On aspartate racemase from Thermococcus sp., the binder covers a patch where a helix runs beside a strand. Nonpolar side chains and histidines fill the middle, with lysines and arginines around the rim.

Target sequence: MPERVIGILGGMGPLATADLFRRIVEKTPAKRDQDHPRIIIYNNPKIPDRTAFILGNGPDPRPELITSARKLEECGADFIIMPCNTAHFFAGTIQSSVIYPLVSMIEETAKRIEEMGLRKVGLLATDGTIKGMVYHRALLKRGIHIAVPNKKDQGLVMKAIYEGVKAGNLELGRELLLKVAKKLERRSEGIIAGCTEVSVVLKPGDLTVPLIDPMDVIAERAVKLALGVEDF

Starting minibinder: MNLENPENREIAEFLVKKLNLLLEVQPGATKETAKEHALFYFGDDDDFDEAKVKLLYEVVDEFFKQR

Backbone model:
Amino acid sequence: MPERVIGILGGMGPLATADLFRRIVEKTPAKRDQDHPRIIIYNNPKIPDRTAFILGNGPDPRPELITSARKLEECGADFIIMPCNTAHFFAGTIQSSVIYPLVSMIEETAKRIEEMGLRKVGLLATDGTIKGMVYHRALLKRGIHIAVPNKKDQGLVMKAIYEGVKAGNLELGRELLLKVAKKLERRSEGIIAGCTEVSVVLKPGDLTVPLIDPMDVIAERAVKLALGVEDF
Amino acid sequence: MNLENPENREIAEFLVKKLNLLLEVQPGATKETAKEHALFYFGDDDDFDEAKVKLLYEVVDEFFKQR
């Protein structure tokens, strides 16, 4: 199959966008620079906060998401990926606005969990991802049970994301997320790093169950699509 | 009962949304399957909460009563 250009609709957050780019480069089987795929990144940190909108407290991110997706398409991207779990709440609207495929990190992650034979997973995510049921449909249709932290612990997850990782305090983010993850893993067969900021600070060796990292899942898929190894 | 607690109302309302989604993607889902999903979703690693389990079961039972 022909090679494809990767489009990254980024800025949600910028650190996570840089991390996805690095993961794609590292996962590319290359001996020379020229073995790597072409990548276009639109790092748009001006996209309004997705969780704030979903909770009813912020401006609509859809115009900026649509504009950003169209810019990637116009620049020559052959498919689009988004390093933001919460943004997939808008995946249908974004896909309807462009001709080229939006490859869902959510759907690819659910497929991976199913392939691993896992039936019961915990989710570490923003309130927006949870309220927006971003993972729920993809997992339920595969018969996979999902759990979230209790209200107190979800508050710690939100603090870890917004006051920790997004604010540049990775140590605070990691400390709080580890605390919640270690509790949630006790009833789970795997933990989904369901916010890209969680993917930045948690590693597989931190837990006794698999850490399912959507950033790794989509990076691997993007490499294979870009190198013509897989189809859509 | 127990819906005087705002937290219980939030749980009940969200669970109804989750049950609607479950039946959309699995139309043949049983009440027993729905209870399993609810218990796993709202479970608490710290404490068994008999009142919460009762709430979850009552919401599921009422939801399926209309089918």
């Amino acid at each position: 199959m022909p090679e494809r250009v990767i489009g990254i609709l980024g800025g949600m957050g910028p650190l996570a966008t840089a991390d996805l780019f690095r993961r794609i480069v590292e996962k590319t089987p290359a001996k020379r620079d020229q073995d790597h795929p072409r990548i276009i990144i639109y790092n748009n940190p001006k996209i309004p906060d997705r969780t704030a909108f979903i909770l009813g407290n912020g401006p609509d991110p859809r115009p900026e998401l649509i504009t950003s997706a169209r810019k990637l398409e116009e620049c020559g991207a052959d498919f689009i990926i988004m390093p933001c779990n919460t943004a997939h709440f808008f995946a249908g609207t974004i896909q309807s606005s462009v001709i080229y495929p939006l490859v869902s990190m959510i759907e690819e992650t659910a497929k991976r969990i199913e392939e691993m034979g896992l039936r019961k997973v915990g989710l570490l995510a923003t309130d927006g991802t949870i309220k927006g049921m971003v993972y729920h449909r993809a997992l339920l249709k595969r018969g996979i049970h999902i759990a979230v932290p209790n209200k107190k612990d979800q508050g710690l997850v939100m603090k870890a994301i917004y006051e920790g990782v997004k604010a540049g305090n990775l140590e605070l983010g990691r400390e709080l997320l580890l605390k919640v993850a270690k509790k949630l893993e006790r009833r789970s067969e795997g933990i989904i790093a369901g916010c890209t900021e969680v993917s930045v600070v948690l590693k597989p060796g931190d837990l006794t169950v698999p850490l399912i990292d959507p950033m790794d899942v989509i990076a691997e898929r993007a490499v294979k699509l870009a190198l013509g190894v897989e189809d859509f | 009962m127990n819906l005087e607690n705002p937290e219980n109302r939030e749980i009940a309302e969200f669970l109804v949304k989750k049950l609607n989604l479950l039946l959309e993607v699995q139309p043949g889902a049983t009440k027993e399957t729905a209870k399993e999903h609810a218990l796993f979703y709202f479970g608490d690693d710290d404490d068994f909460d008999e009142a919460k389990v009762k709430l979850l079961y009552e919401v599921v039972d009422e939801f399926f009563k209309q089918r």

The structures here are computed rather than measured, and so is every effect on binding, which reflects a prediction model's assessment of the interface. Each variant is built on and compared with the current lead, initially the starting design. The binder has 67 residues, so all residues numbered above 100 are the target's.

What does Lys18→Met + Leu23→Met + Glu24→Lys do to the binder's first helix? Lys18 rests on the target's Met133, Leu23 has no stable target contact, and Glu24 forms a salt bridge with Arg137.

Result: This variant is predicted to bind far better and becomes the current lead. Met18 grazes Met133, His136 and Leu140, Phe14 gains contact with His136, and neither Met23 nor Lys24 engages the target. An uncharged residue at 18 may suit this largely nonpolar spot, though the mutations' effects cannot be separated.

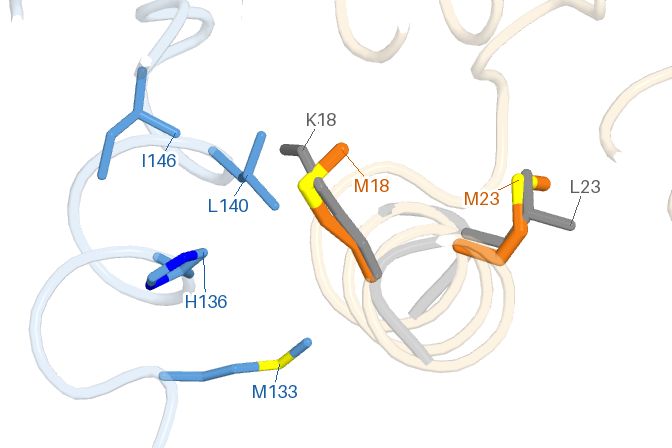
Lys18→Met + Leu23→Met, with old side chains gray, new ones orange, and target residues Met133, His136, Leu140 and Ile146 blue. The close-ups each come from a single predicted structure, whose polar contacts are dashed; a bond that most other predictions lack is treated as absent in the text.

How does Met18→Ile + Phe40→Val fare? Met18 lightly contacts the target helix, while Phe40, in the binder's second helix, spreads across Lys120, Val121, His145, Ile146, Ala147 and Arg187.

Result: Predicted affinity is about the same, so the lead stays. Ile18 makes similar light contacts. Val40 covers less surface but keeps a backbone hydrogen bond to Arg187, and a new Glu10–Lys131 salt bridge may compensate.

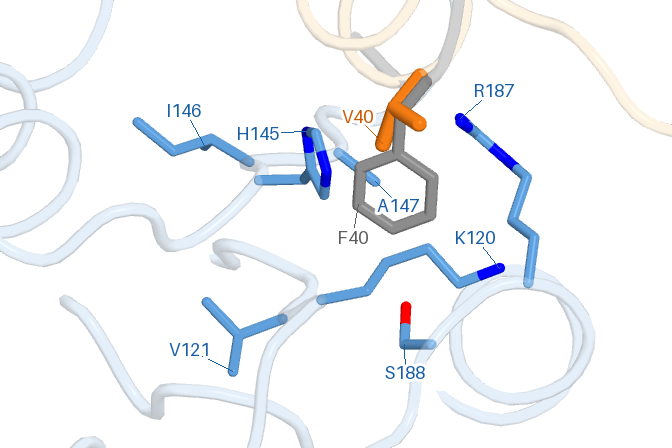
Phe40→Val with Lys120, His145, Ala147 and Arg187.

What about His37→Leu + Asp45→Trp? His37, in the second helix, lies against Leu140 and His145. Asp45, in the following loop, has no lasting target contact.

Result: The pair is predicted to impair binding and is dropped. Leu37 keeps the same neighbours, and Trp45 only brushes Arg187. Losing histidine's polar ring may hurt, as may adding a bulky loop residue with little to cover.

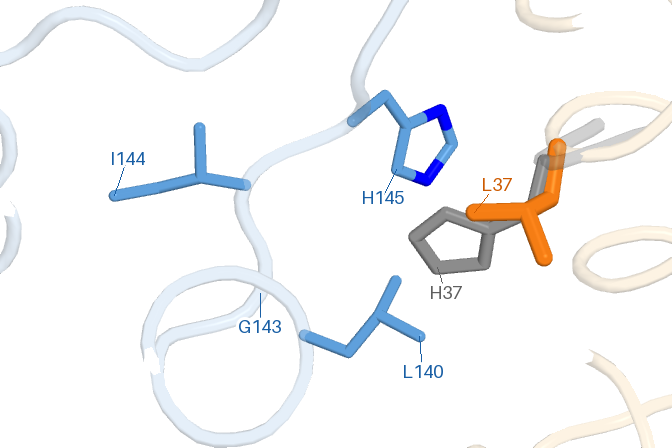
His37→Leu with Leu140 and His145.

What comes of Met23→Leu + Gln26→Leu + Ala51→Glu? Only Gln26, in a loop, engages the target, through a hydrogen bond to the backbone of Lys141.

Result: Predicted binding hardly moves, and the lead is kept. Leu26 cannot make that side-chain bond and skims Leu140 and Lys141. Elsewhere, Asp45 gains a hydrogen bond to Asn150 while Asp46 loses its salt bridge to Lys183, so gains and losses may cancel.

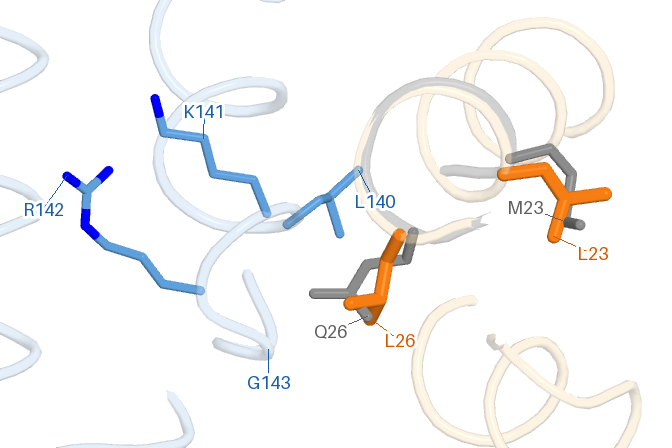
Gln26→Leu + Met23→Leu with Leu140 and Lys141.

How does Val25→Phe + Phe40→Glu + Asp44→Lys play out? Val25, ending the first helix, meets Arg137, Leu140 and Lys141. Phe40 covers the strand, and loop residue Asp44 hydrogen-bonds to Asn150's backbone.

Result: This is a far poorer predicted binder and is discarded. Glu40 pairs with Lys120 but covers less, Lys44 barely reaches Arg187, and positions 21, 22 and 25 all lose Leu140. Plausibly, bulky Phe25 displaces the helix, or the new charges fit badly.

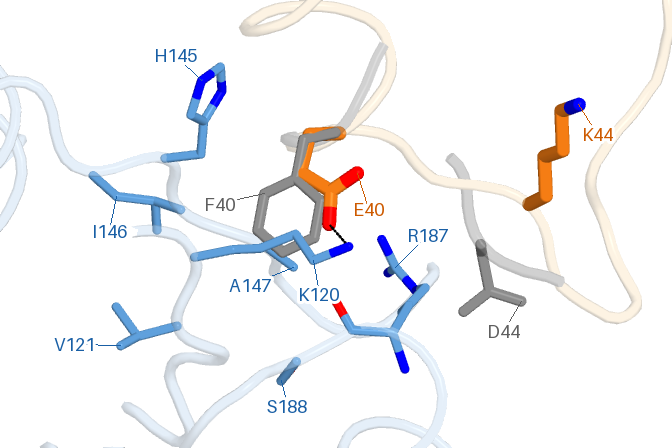
Phe40→Glu + Asp44→Lys with Lys120, His145 and Arg187.

What happens with Lys17→Glu + Ala51→Lys? Lys17, in the first helix, just reaches Met133, while Ala51, in the third, has no regular target partner.

Result: The variant is predicted to bind about as well as the lead, which stays. Glu17 still grazes Met133 and Lys51 finds no partner, suggesting that charge matters little at these peripheral sites.

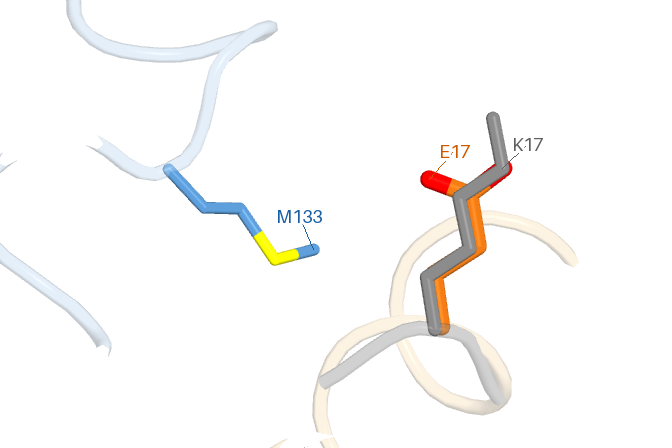
Lys17→Glu with Met133.

What does Leu22→Met do alone? Leu22, in the first helix, sits against Leu140.

Result: Predicted affinity is far lower, so leucine stays. Met22 scarcely meets Leu140, Leu21 loses Met133, and Tyr41 loses its hydrogen bond to His136. Other variants lose the Leu22–Leu140 contact without penalty, so branched leucine may matter more for holding the binder's helices in position.

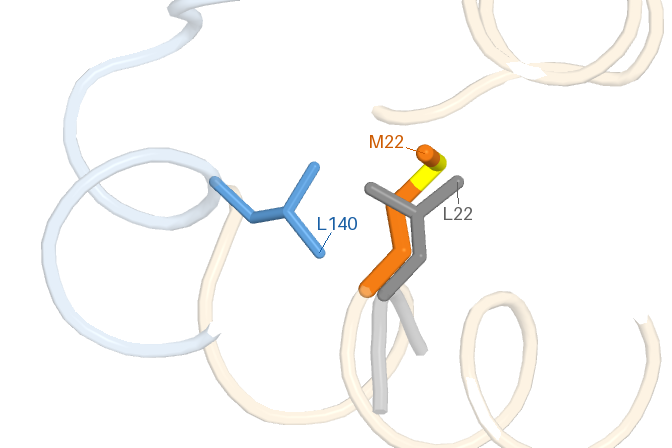
Leu22→Met with Leu140.

How about Phe40→Tyr + Asp46→Trp? Phe40 spans the surface from Val121 to Arg187, and loop residue Asp46 forms a salt bridge with Lys183.

Result: The variant is predicted to bind more weakly and is set aside. Tyr40 adds hydrogen bonds to Ser188 and Arg187's backbone but loses Val121. Trp46 trades the salt bridge for contacts with Val148, Pro149 and Asn150. Hydrogen bonds compete with water, so the additions may not repay the losses.

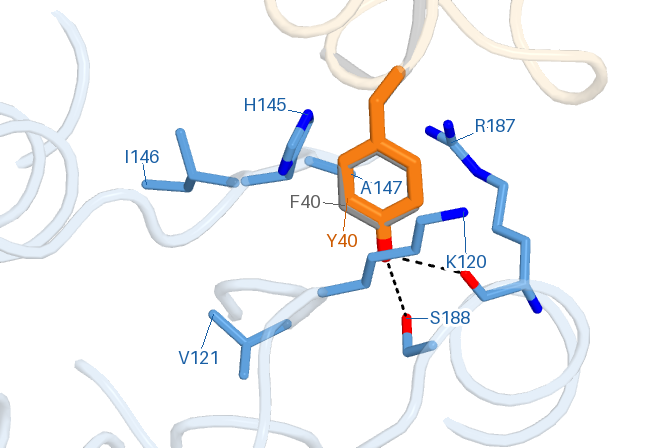
Phe40→Tyr with Val121, Arg187 and Ser188.

What follows from Asp45→Pro + Leu55→Phe? Neither the loop's Asp45 nor the third helix's Leu55 consistently touches the target.

Result: Predicted to bind slightly more tightly, this becomes the current lead. Pro45 brushes Arg187, Phe55 stays off the interface, and Tyr41 gains a backbone-to-backbone hydrogen bond with Ile146. The benefit may be indirect, through a stiffer loop or altered packing within the binder.

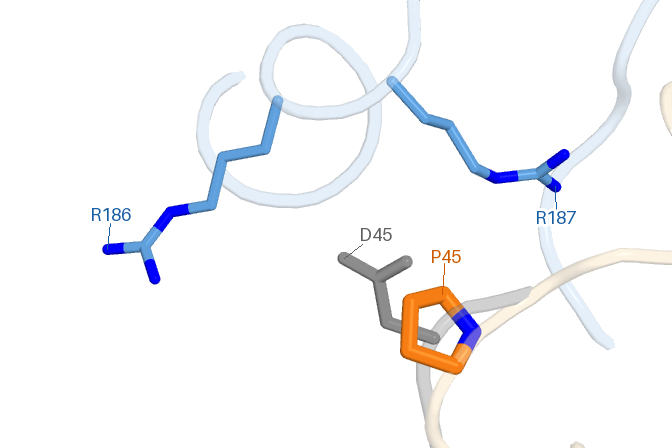
Asp45→Pro with Arg186 and Arg187.

What is the effect of Val25→Gln? Val25 leans on Arg137, Leu140 and Lys141.

Result: Predicted affinity is essentially level, and valine stays. Gln25 hydrogen-bonds to the backbones of Arg137 and Lys141, while positions 22 and 25 lose Leu140. Polar contacts seem to offset the lost nonpolar ones.

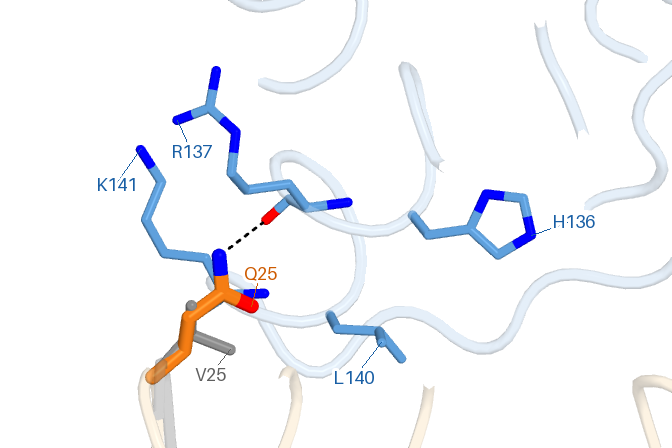
Val25→Gln with Arg137, Leu140 and Lys141.

How does Met18→Leu + Pro45→Asp + Gln66→Arg compare? Met18 now rests on Met133 and His136, Pro45 grazes Arg187, and Gln66, in the third helix, is off the interface.

Result: There is little change in predicted binding, so the lead holds. Leu18 keeps only Met133, Asp45 skims Asn150, and Arg66 finds no partner. Position 18 appears to accept several nonpolar shapes.

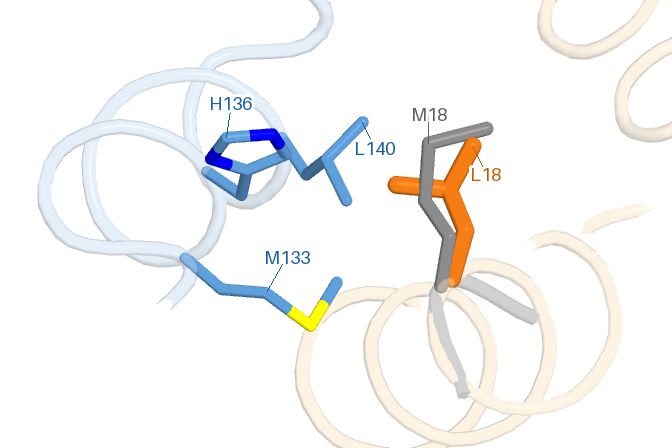
Met18→Leu with Met133, His136 and Leu140.

What about Leu21→Asp + Pro45→Ser? Leu21, in the first helix, nestles among Met133, His136, Arg137 and Leu140, while Pro45 lightly meets Arg187.

Result: The variant is predicted to bind worse and is not kept. Asp21 forms a salt bridge with Arg137 but loses its other neighbours, and Ser45 just reaches Asn150. A short, charged side chain probably cannot replace leucine's packing, although losing proline may contribute.

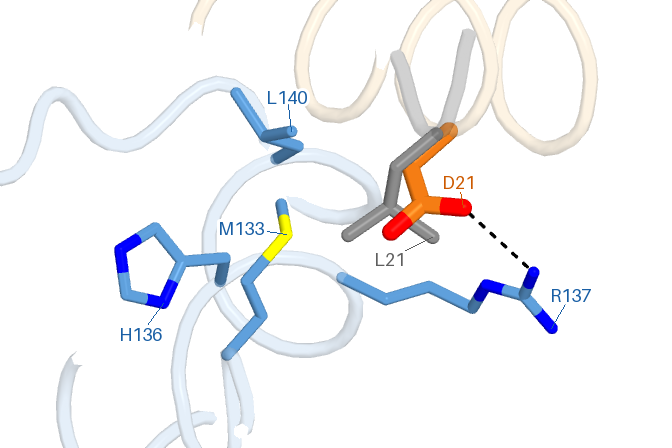
Leu21→Asp with Met133, His136, Arg137 and Leu140.

What does Met18→Ile + Leu22→Met + Pro45→Asp bring? Met18 contacts Met133 and His136, Leu22 meets Leu140, and Pro45 brushes Arg187.

Result: A much poorer predicted binder emerges, leaving the lead in place. Ile18 and Met22 only graze the target helix, Phe14 loses Ile130 and His136, and Asp45 hydrogen-bonds to Arg187's backbone. Met22 is the likeliest cause, given its large effect alone.

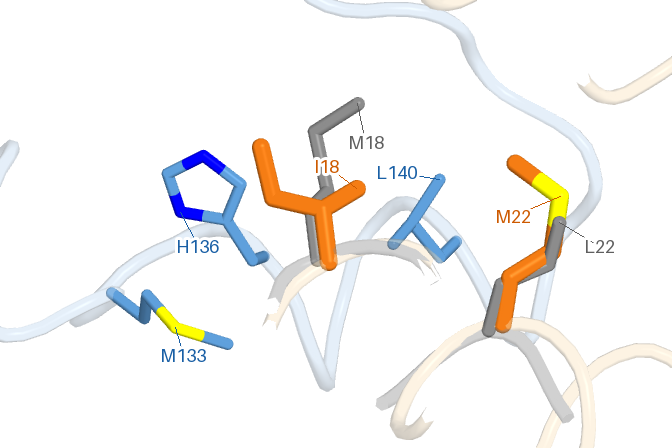
Met18→Ile + Leu22→Met with Met133, His136 and Leu140.

How do the larger side chains of Gln26→Tyr + Phe40→Trp fare? Gln26 hydrogen-bonds to Lys141's backbone, and Phe40 lies across the strand.

Result: Predicted affinity is similar, and the lead is unchanged. Tyr26 settles on Gly143, while Trp40 keeps most of phenylalanine's contacts. The site seems open enough to admit a larger ring without rewarding it.

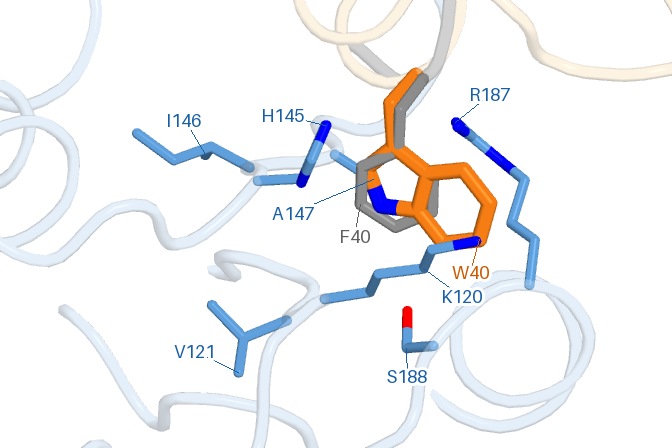
Phe40→Trp with Lys120, His145, Ala147 and Arg187.

What happens with Tyr41→His? Tyr41, in the second helix, touches His136, Ile146 and Val148, hydrogen-bonding to His136 and, backbone to backbone, to Ile146.

Result: The mutation is predicted to improve binding slightly and joins the current lead. His41 no longer packs against His136 but still hydrogen-bonds to it, and its backbone bond shifts to Val148. The smaller ring may fit more comfortably beside the strand.

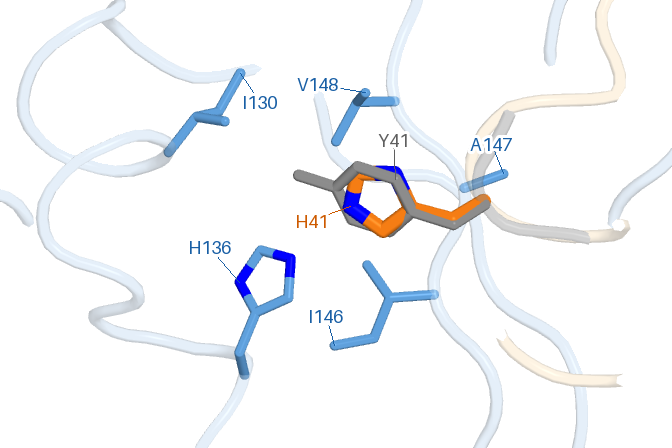
Tyr41→His with His136, Ile146 and Val148.

What does Phe40→Val do by itself? Phe40 still contacts Lys120, Val121, Arg187 and the strand from His145 to Ala147.

Result: The variant is predicted to bind about equally well, and phenylalanine stays. Val40 retains only His145, Ala147 and its backbone hydrogen bond to Arg187. The contacts do not explain why shedding so much packing costs so little.

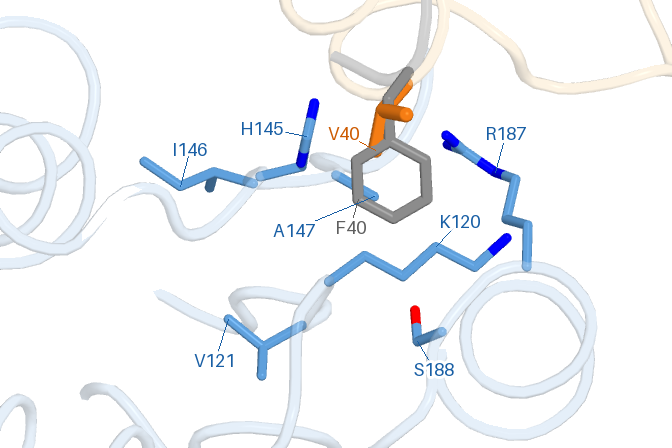
Phe40→Val with His145, Ala147 and Arg187.

The best design overall carries Lys18→Met + Leu23→Met + Glu24→Lys + Tyr41→His + Asp45→Pro + Leu55→Phe. It is predicted to bind far better than the start, with a confidently modelled interface.

Final sequence: MNLENPENREIAEFLVKMLNLLMKVQPGATKETAKEHALFHFGDPDDFDEAKVKFLYEVVDEFFKQR

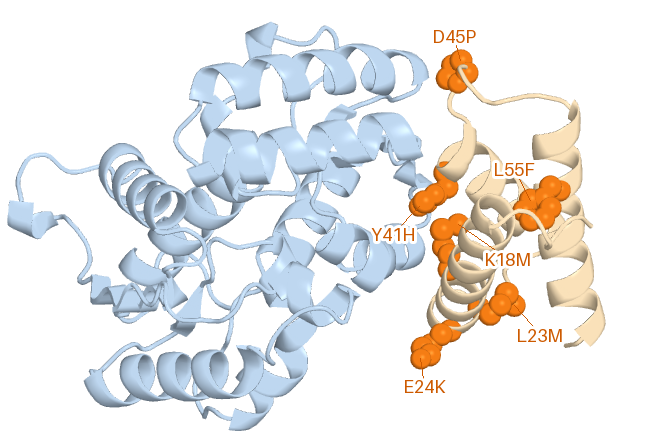
The final complex, with the target pale blue, the binder pale orange, and side chains that differ from the start as orange spheres.

For this target, the predictions favor a nonpolar helix face, formed by Phe14, Met18, Leu21, Leu22 and Val25, laid over Met133, His136 and Leu140. Leucine at 22 has the clearest support, and leucine at 21 probably matters too. Position 18 tolerates several nonpolar side chains, and 25 also accepts glutamine.

Along the target strand, they favor keeping His37 and placing a hydrogen-bonding ring at 41, with histidine slightly ahead of tyrosine. Position 40 accepts valine, phenylalanine or tryptophan, each preserving the backbone bond to Arg187. In the loop, acidic Asp44 and Asp46 pair with Lys183.

The predictions argue most clearly against methionine at 22. Aspartate at 21, phenylalanine at 25, glutamate or tyrosine at 40, lysine at 44 and tryptophan at 45 or 46 also deserve caution, although each appears only alongside other mutations.